Engineer: The target is PhoU domain-containing protein from Candidatus Thorarchaeota, and the binder is a minibinder of 79 residues.
Target sequence: MSEDFADRSTILMQFGKIIGTQEQIAEYVDNRICLKCGATLDDEWVIKRHDTFKRLRNLIDKYAFSKKLPRNDLGIKAQAIISYLLNIQHTFLRVMIRLDMIQHESFNEIFMDSLTTISKKVHQMMTSLKIMATQASENFEEILDTLELIIKLERQIDEDNIIICRQISVATGGDSDFTCYMMRKIVADLEHISDYVKECAEIFAEI
Starting binder sequence: MKKKKKKLSKEEKYEEYFRKNFYKEMLDFIRKNAKKLSFKKFKKAVELYEKVYLSAGDGNFEEAEKAVEKFEKLFLKKK

A model of the two together, with the target as the first chain:
């Protein structure tokens, strides 16, 4: 009986499913930030969110702990991708619960415009990462163009982060407003996601 | 036509229990009292709420229950 290690195609297909769901999560986050989502949690949203995160956790656990990853360079890179996807998942969840804690009407329009700019780019990075999973599976050379786009977006988010942090400091005079503290945490989380996506994309380009 | 409801797993039922009994109360407390709390207490309330949510979502219900108890003791005057 031969060993039943997952092959490259199967591994990359599963990453595509995980990333596709995380891209939908990024869309939810962007929608909440665009001031469409000022409402409290309801039962349907909570069930949908928990079901999504549970499915992602089960899929990750199946690969990380089932010993289906081959014991070679592919397996090492796949494990690194899994670790970054787990970080992305947890950080998106943290953003979502922090958004639930704040009231968007408390912030001026400039703050929300800047945060929206960042959230849209994070969503675009997730969409691009989803494309990279397919490009890696198909061995498309266009994967390098997609990587370049992700790196460019990550750089732009770093610049946006500096801008919004200056706006917060100016608006508050440097005070630690509880709402501004939470907004600073959301911005930091989105920047962390962009960094995780870039690191993950660099591995996809070599796998 | 009647809405089709998905049957919940045991873990999903426990998370629903936390949602129905704790998430809203804790969230409402944080929203209502953010400006009334010292900054140190505010950060602790947020930390505990996040721990309950993340732990329950990962199926670590023992850790979630401990965090709820600590939140209740510190902020909701429960024993």
């Amino acid at each position: 009986m031969s060993e039943d290690f997952a092959d490259r195609s199967t591994i990359l297909m599963q990453f595509g499913k995980i990333i596709g769901t995380q891209e939908q999560i990024a869309e939810y986050v962007d929608n909440r930030i665009c001031l469409k989502c000022g409402a409290t949690l309801d039962d349907e949203w909570v069930i949908k969110r928990h079901d999504t995160f549970k499915r992602l956790r089960n899929l990750i656990d199946k690969y990380a702990f089932s010993k289906k990853l081959p014991r070679n360079d592919l397996g090492i890179k796949a494990q690194a991708i899994i670790s970054y996807l787990l970080n992305i998942q947890h950080t998106f969840l943290r953003v979502m619960i922090r958004l639930d804690m704040i009231q968007h009407e408390s912030f001026n329009e400039i703050f929300m415009d800047s945060l929206t700019t960042i959230s849209k780019k994070v969503h675009q990075m997730m969409t691009s990462l989803k494309i990279m999973a397919t490009q890696a599976s198909e061995n498309f050379e266009e994967i390098l163009d997609t990587l370049e786009l992700i790196i460019k977006l990550e750089r732009q988010i770093d610049e946006d982060n500096i801008i919004i942090c200056r706006q917060i400091s100016v608006a508050t005079g440097g005070d630690s407003d509880f709402t501004c503290y939470m907004m600073r945490k959301i911005v930091a989380d989105l920047e962390h996601i962009s960094d995780y996506v870039k690191e993950c994309a660099e591995i996809f380009a070599e796998i | 036509m009647k809405k089709k409801k998905k049957k919940l797993s045991k873990e999903e039922k426990y998370e629903e229990y936390f949602r129905k009994n704790f998430y809203k109360e804790m969230l409402d407390f944080i929203r209502k009292n953010a400006k009334k709390l010292s900054f140190k207490k505010f950060k602790k309330a947020v930390e505990l709420y996040e721990k309950v949510y993340l732990s329950a979502g990962d199926g670590n219900f023992e850790e979630a229950e401990k965090a709820v108890e600590k939140f209740e003791k510190l902020f909701l005057k429960k024993k």
The structures here are computed, and so are the binding effects: both come from structure-based prediction, not from measurement. The first candidate changes lysine 43 to histidine, in the binder's helix 2. What happens?

Analyst: Predicted binding is reduced, so the starting design remains the incumbent. In that design, Lys43 lies against the target's Tyr181. The histidine version gives no pose reliable enough to read, so the contacts can't explain the drop. Histidine is shorter than lysine and mostly uncharged at neutral pH, but whether either matters here is open.

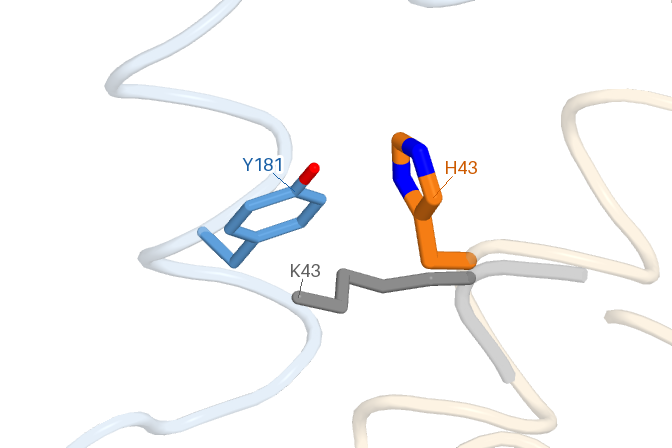
The lysine 43 to histidine substitution laid onto the earlier design's pose, with the old side chain gray, the new one orange and the target's Tyr181 blue. Only one of the repeated predictions is pictured each time, with dashes for its possible hydrogen bonds; the text follows the consensus of the predictions, so the two can differ.

Engineer: The next candidate goes to helix 1 and replaces leucine 27 with tryptophan. Leu27 touches the target's Asp100 and Met101. Does the larger aromatic ring help?

Analyst: No, this candidate ranks far lower, and Leu27 stays. Again the model settles on no trustworthy pose, so there are no new contacts to compare. One possible reason is size: tryptophan is much bulkier than leucine, and the space beside Asp100 and Met101 may not admit it.

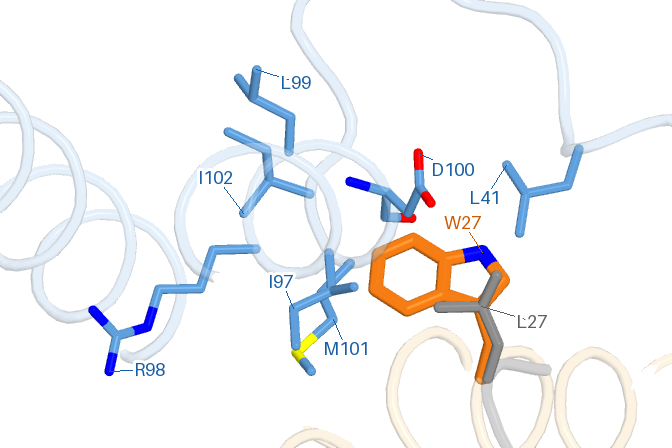
The leucine 27 to tryptophan substitution laid onto the earlier design's pose, with the target's Leu41, Ile97, Arg98, Leu99, Asp100, Met101 and Ile102.

Engineer: Now phenylalanine 42 to alanine, in helix 2. Phe42 rests on the target's Phe178, Tyr181 and Met182, so this removes a whole ring from a greasy patch.

Analyst: Predicted affinity rises, and Ala42 enters the incumbent. The alanine itself only grazes Phe178. Elsewhere, though, the binder's Phe39 now also reaches the target's Asp177, Val46 reaches Phe178, and Lys35 hydrogen-bonds to Ser106. A likely reading is that the smaller side chain lets its neighbors sit closer, which makes up for the lost ring.

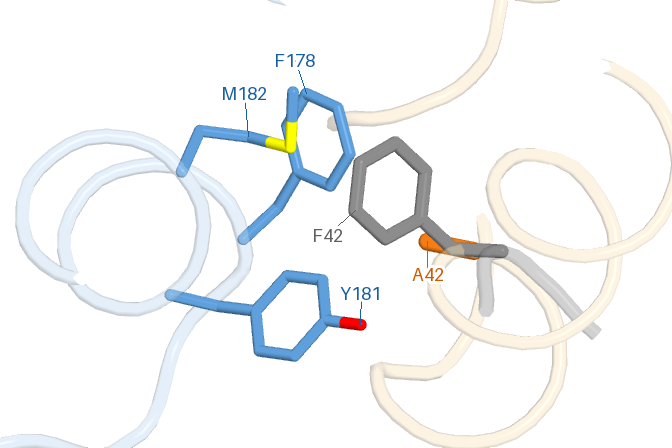
The phenylalanine 42 to alanine substitution, with the target's Phe178, Tyr181 and Met182.

Engineer: Lys35, in helix 1, has just picked up that hydrogen bond to Ser106. This candidate makes lysine 35 a leucine. Is a greasy side chain a better fit?

Analyst: Predicted binding is essentially unchanged, and Lys35 is kept. Leu35 gives up the bond to Ser106 and lies against the target's Phe178 instead. Around it, the binder's Arg31 gains a hydrogen bond to the backbone of Ile102, while Tyr53 loses its hydrogen bond to Arg49. The gains and losses plausibly cancel.

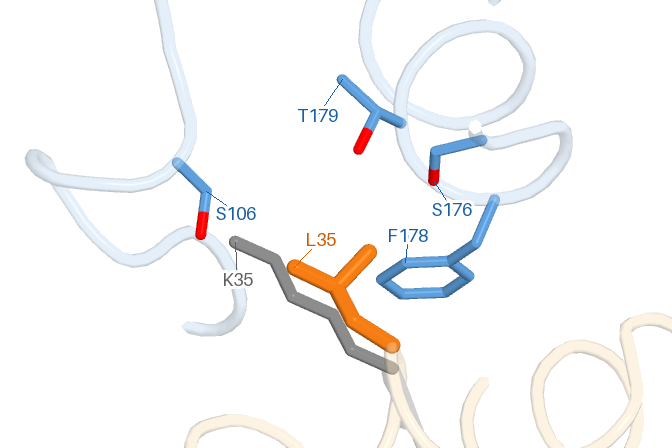
The lysine 35 to leucine substitution, with the target's Ser106, Ser176, Phe178 and Thr179.

Engineer: Next is leucine 54 to methionine, in helix 2. Leu54 contacts only the target's Leu93. Can such a modest swap matter?

Analyst: It does: the candidate ranks higher, and Met54 is carried forward. Methionine keeps the contact with Leu93 and adds His90 and Ile97. Its side chain is longer and more flexible than leucine's yet still nonpolar, which probably lets it cover more of this surface.

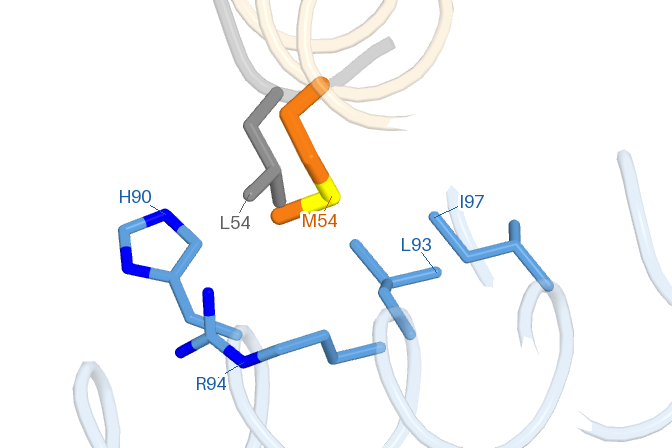
The leucine 54 to methionine substitution, with the target's His90, Leu93, Arg94 and Ile97.

Engineer: Back in helix 1, alanine 34 becomes isoleucine. Ala34 sits against the target's Phe178. Does more bulk bring more contact?

Analyst: Predicted affinity holds level, so the alanine stays. Ile34 meets the same Phe178 and no new target residue. Meanwhile, Glu15 and Tyr53 lose their hydrogen bonds to His50 and Arg49, and Met54 loses Ile97. Any benefit from the added nonpolar surface may be offset by those losses.

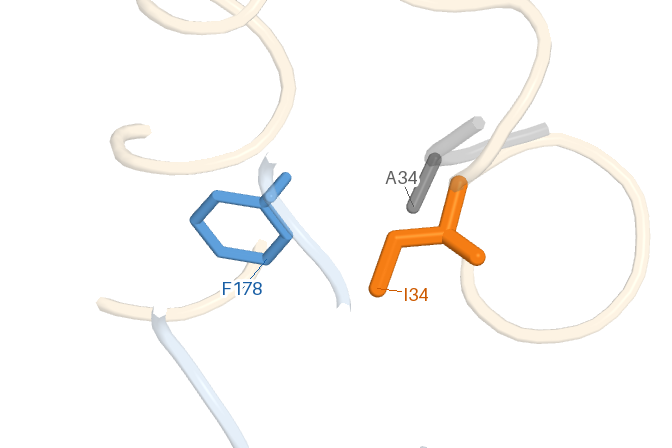
The alanine 34 to isoleucine substitution, with the target's Phe178.

Engineer: Then arginine 19 to lysine, also in helix 1. The positive charge is kept. In the incumbent, Arg19 has only a marginal contact with the target's Val46.

Analyst: This one ranks about level with the incumbent, and Arg19 remains. Lys19 settles against the target's His50, but the binder's Glu15 loses its hydrogen bond to that same histidine. One contact seems to be traded for another, with the charge the same throughout.

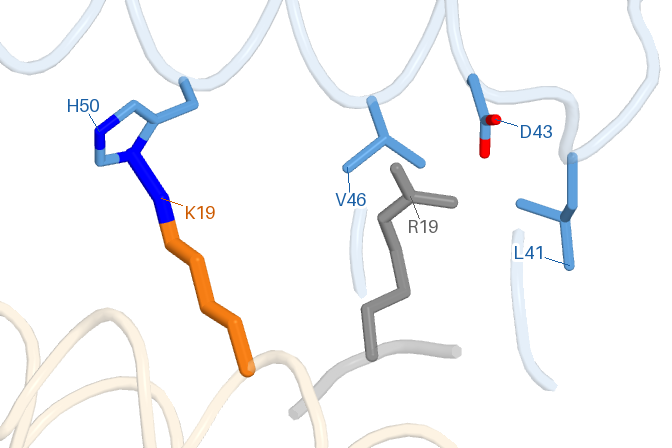
The arginine 19 to lysine substitution, with the target's Leu41, Asp43, Val46 and His50.

Engineer: Valine 46 to alanine is next. Val46, in helix 2, lies against the target's Met101, Phe178 and Met182. Is this another loss of nonpolar surface?

Analyst: Locally, yes, yet predicted binding is improved, and Ala46 joins the incumbent. The alanine keeps Met101 and Phe178 and gives up Met182. The binder's Ile30 now reaches Phe178, and Asp58 forms a hydrogen bond to His90. As at position 42, a smaller residue may let the helices settle more closely, though the contacts only suggest this.

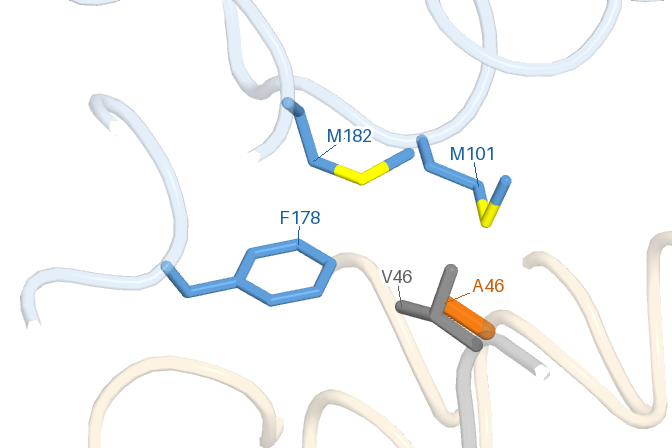
The valine 46 to alanine substitution, with the target's Met101, Phe178 and Met182.

Engineer: Beside it in helix 2, glutamate 47 becomes aspartate. That shortens the side chain and keeps the negative charge.

Analyst: The prediction hardly moves, and Glu47 stays. Both versions only skim the target's Tyr181. Tyr53 loses its hydrogen bond to Arg49, with no visible effect on the ranking. A residue this marginal probably has little influence.

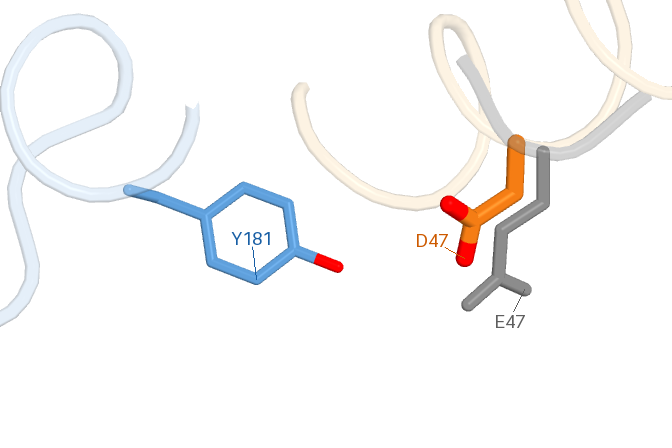
The glutamate 47 to aspartate substitution, with the target's Tyr181.

Engineer: The next candidate reverses a charge: glutamate 12 to lysine, in helix 1. Glu12 has no lasting contact with the target in the incumbent.

Analyst: Predicted binding is unchanged, and the glutamate is retained. Lys12 comes near the target's Ile47 and His50 but makes only slight contact. With so little touching on either side of the swap, the sign of the charge appears to count for little here.

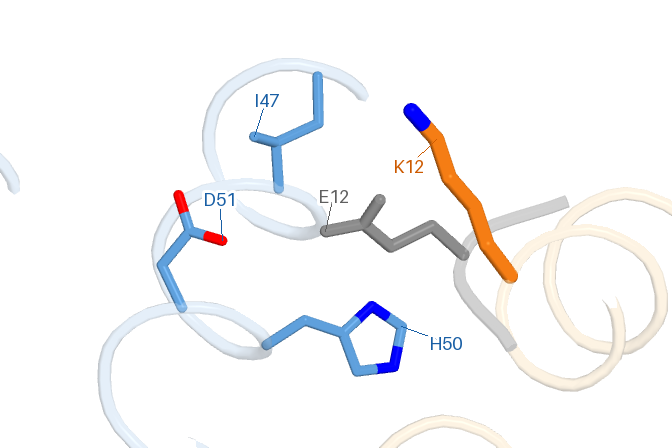
The glutamate 12 to lysine substitution, with the target's Ile47, His50 and Asp51.

Engineer: Now glycine 57 to tyrosine, in helix 2. Gly57 has no side chain and does little more than brush the target's His50. What does a large aromatic residue do?

Analyst: It lifts the candidate above the incumbent, and Tyr57 is carried forward. The new side chain lies against the target's Phe53, Gln89, His90 and Leu93 and hydrogen-bonds to Gln89. The binder's Glu11 also gains a salt bridge with the target's Arg57, while Tyr53 gives up Leu93. Tyrosine probably suits this spot because its ring can cover the nonpolar and aromatic neighbors while its hydroxyl group handles a polar one.

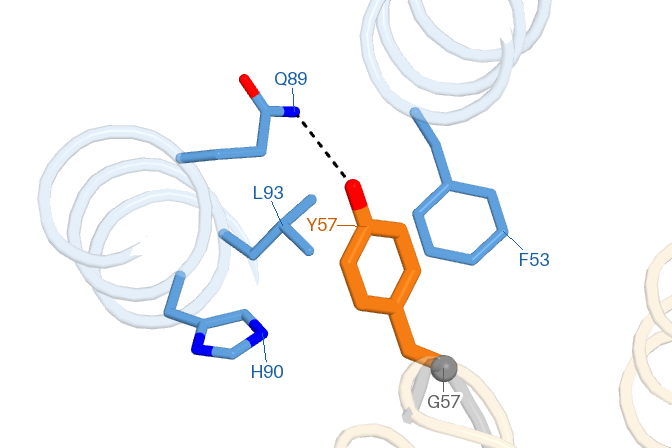
The glycine 57 to tyrosine substitution, the old binder laid onto the new pose, with the target's Phe53, Gln89, His90 and Leu93.

Engineer: Lysine 10 to proline comes next, near the start of helix 1. Proline often disturbs helices. Does it here?

Analyst: Not in a way the ranking shows: predicted affinity stays where it was, and Lys10 is kept. Neither residue has a steady contact with the target, which fits the flat result.

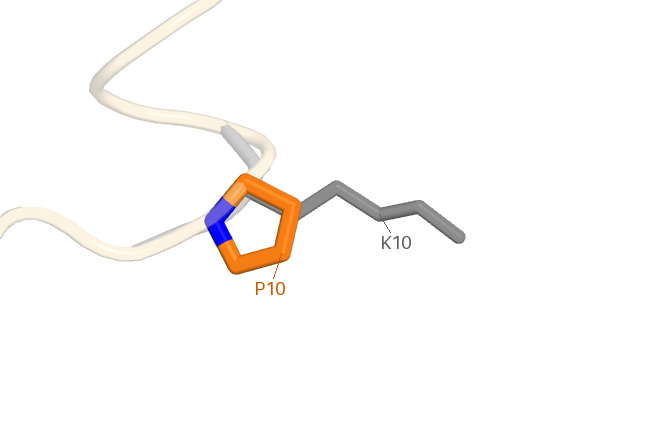
The lysine 10 to proline substitution, the old binder laid onto the new pose, with no target residue close enough to be drawn.

Engineer: At the other end of the chain, in the loop after helix 2, lysine 77 becomes glycine.

Analyst: No meaningful change in predicted binding, so the lysine stays. Position 77 is away from the target in both versions. The salt bridge between the binder's Glu11 and the target's Arg57 disappears from this model, and the contacts don't show why.

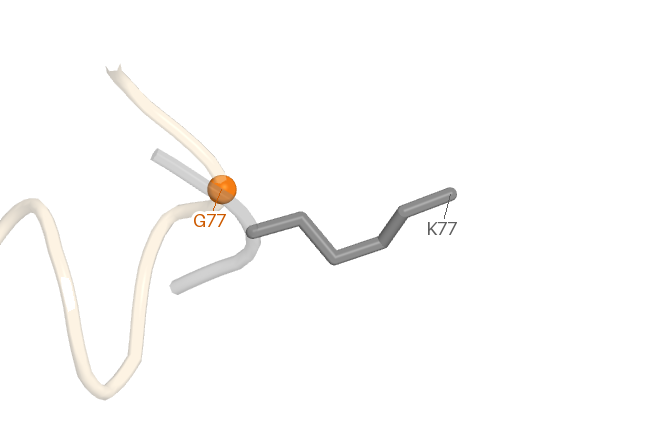
The lysine 77 to glycine substitution, with no target residue close enough to be drawn.

Engineer: Glutamate 15, in helix 1, now forms a salt bridge with the target's Arg49. This candidate makes it glutamine, which is similar in size but uncharged.

Analyst: The two rank about equally, and Glu15 remains. Gln15 loses the salt bridge and just touches Lys54, and the binder's Glu12 leaves His50. In return, Tyr53 regains Leu93, and Tyr57 contacts Arg57 and hydrogen-bonds to the backbone of Phe53. Those gains may compensate for the lost charge pairing.

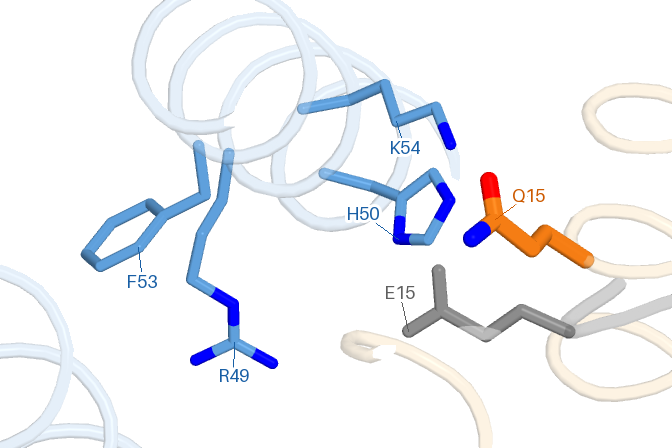
The glutamate 15 to glutamine substitution, with the target's Arg49, His50, Phe53 and Lys54.

Engineer: Position 35 comes up again, this time as lysine 35 to asparagine. In the current incumbent, Lys35 hydrogen-bonds to the target's Thr179.

Analyst: Predicted binding stays level once more, and the lysine is kept. Asn35 loses that bond and has only light contact with Ser106, Phe178 and Thr179. Since leucine also made no difference here, this position seems tolerant of charged, polar and nonpolar side chains alike.

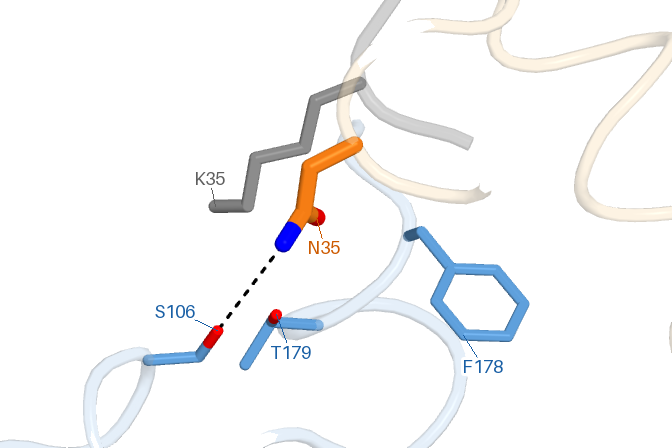
The lysine 35 to asparagine substitution, with the target's Ser106, Phe178 and Thr179.

Engineer: And alanine 46 to glycine, which trims that helix 2 position further?

Analyst: The ranking is about the same, so Ala46 stays. Glycine has only faint contact with Met101 and Phe178. Glu15 gains contact with His50, while Glu11 loses its salt bridge with Arg57. Going from valine to alanine helped, but removing the last carbon brings no further predicted gain.

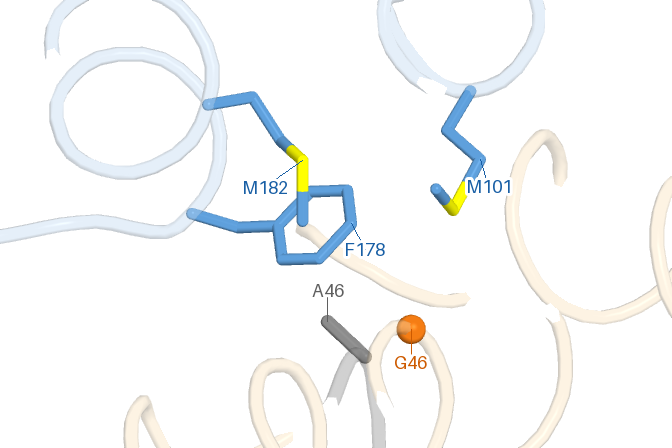
The alanine 46 to glycine substitution, with the target's Met101, Phe178 and Met182.

Engineer: That was the last candidate. Where does the design end up?

Analyst: The best design carries four substitutions: phenylalanine 42 to alanine, valine 46 to alanine, leucine 54 to methionine and glycine 57 to tyrosine. It ranks far higher than the start, with a confidently predicted interface.
Final binder sequence: MKKKKKKLSKEEKYEEYFRKNFYKEMLDFIRKNAKKLSFKKAKKAAELYEKVYMSAYDGNFEEAEKAVEKFEKLFLKKK

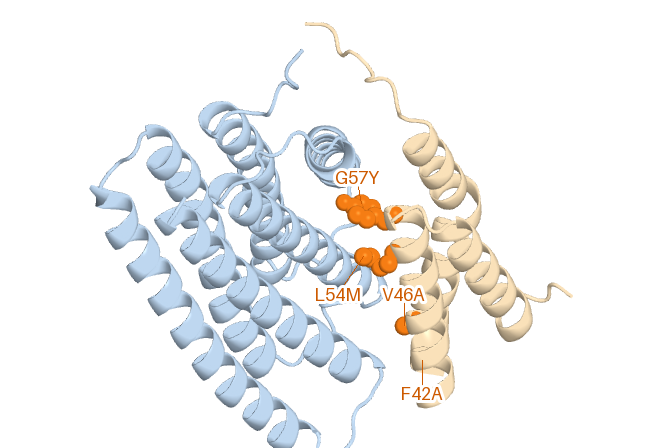
The whole final complex, with the target pale blue, the binder pale orange and the side chains that differ from the start shown as orange spheres.

Engineer: So what does this target want from a binder?

Analyst: The predictions favor a helix 2 that is small in one stretch and larger in another. Near the target's Met101 and Phe178, alanine does better than phenylalanine at position 42 and better than valine at 46, where glycine adds nothing. Near His90 and Leu93, reach pays: a flexible nonpolar methionine at 54, and at 57 a tyrosine that combines a ring with a hydrogen bond.

In helix 1, leucine at 27 is worth keeping and tryptophan is best avoided. At 43, lysine is favored over histidine, for reasons the models don't reveal. Positions 12, 15, 19, 34, 35 and 47 tolerate the changes tried, even where a salt bridge or hydrogen bond is lost, so a single polar contact is weak evidence of importance. Positions 10 and 77, away from the target, look free to vary.

Phe39, Tyr49, Glu50 and Tyr53 also make contacts in the final model, with Glu50 pairing its charge with the target's Arg98. None of them was varied, so their importance is still an inference.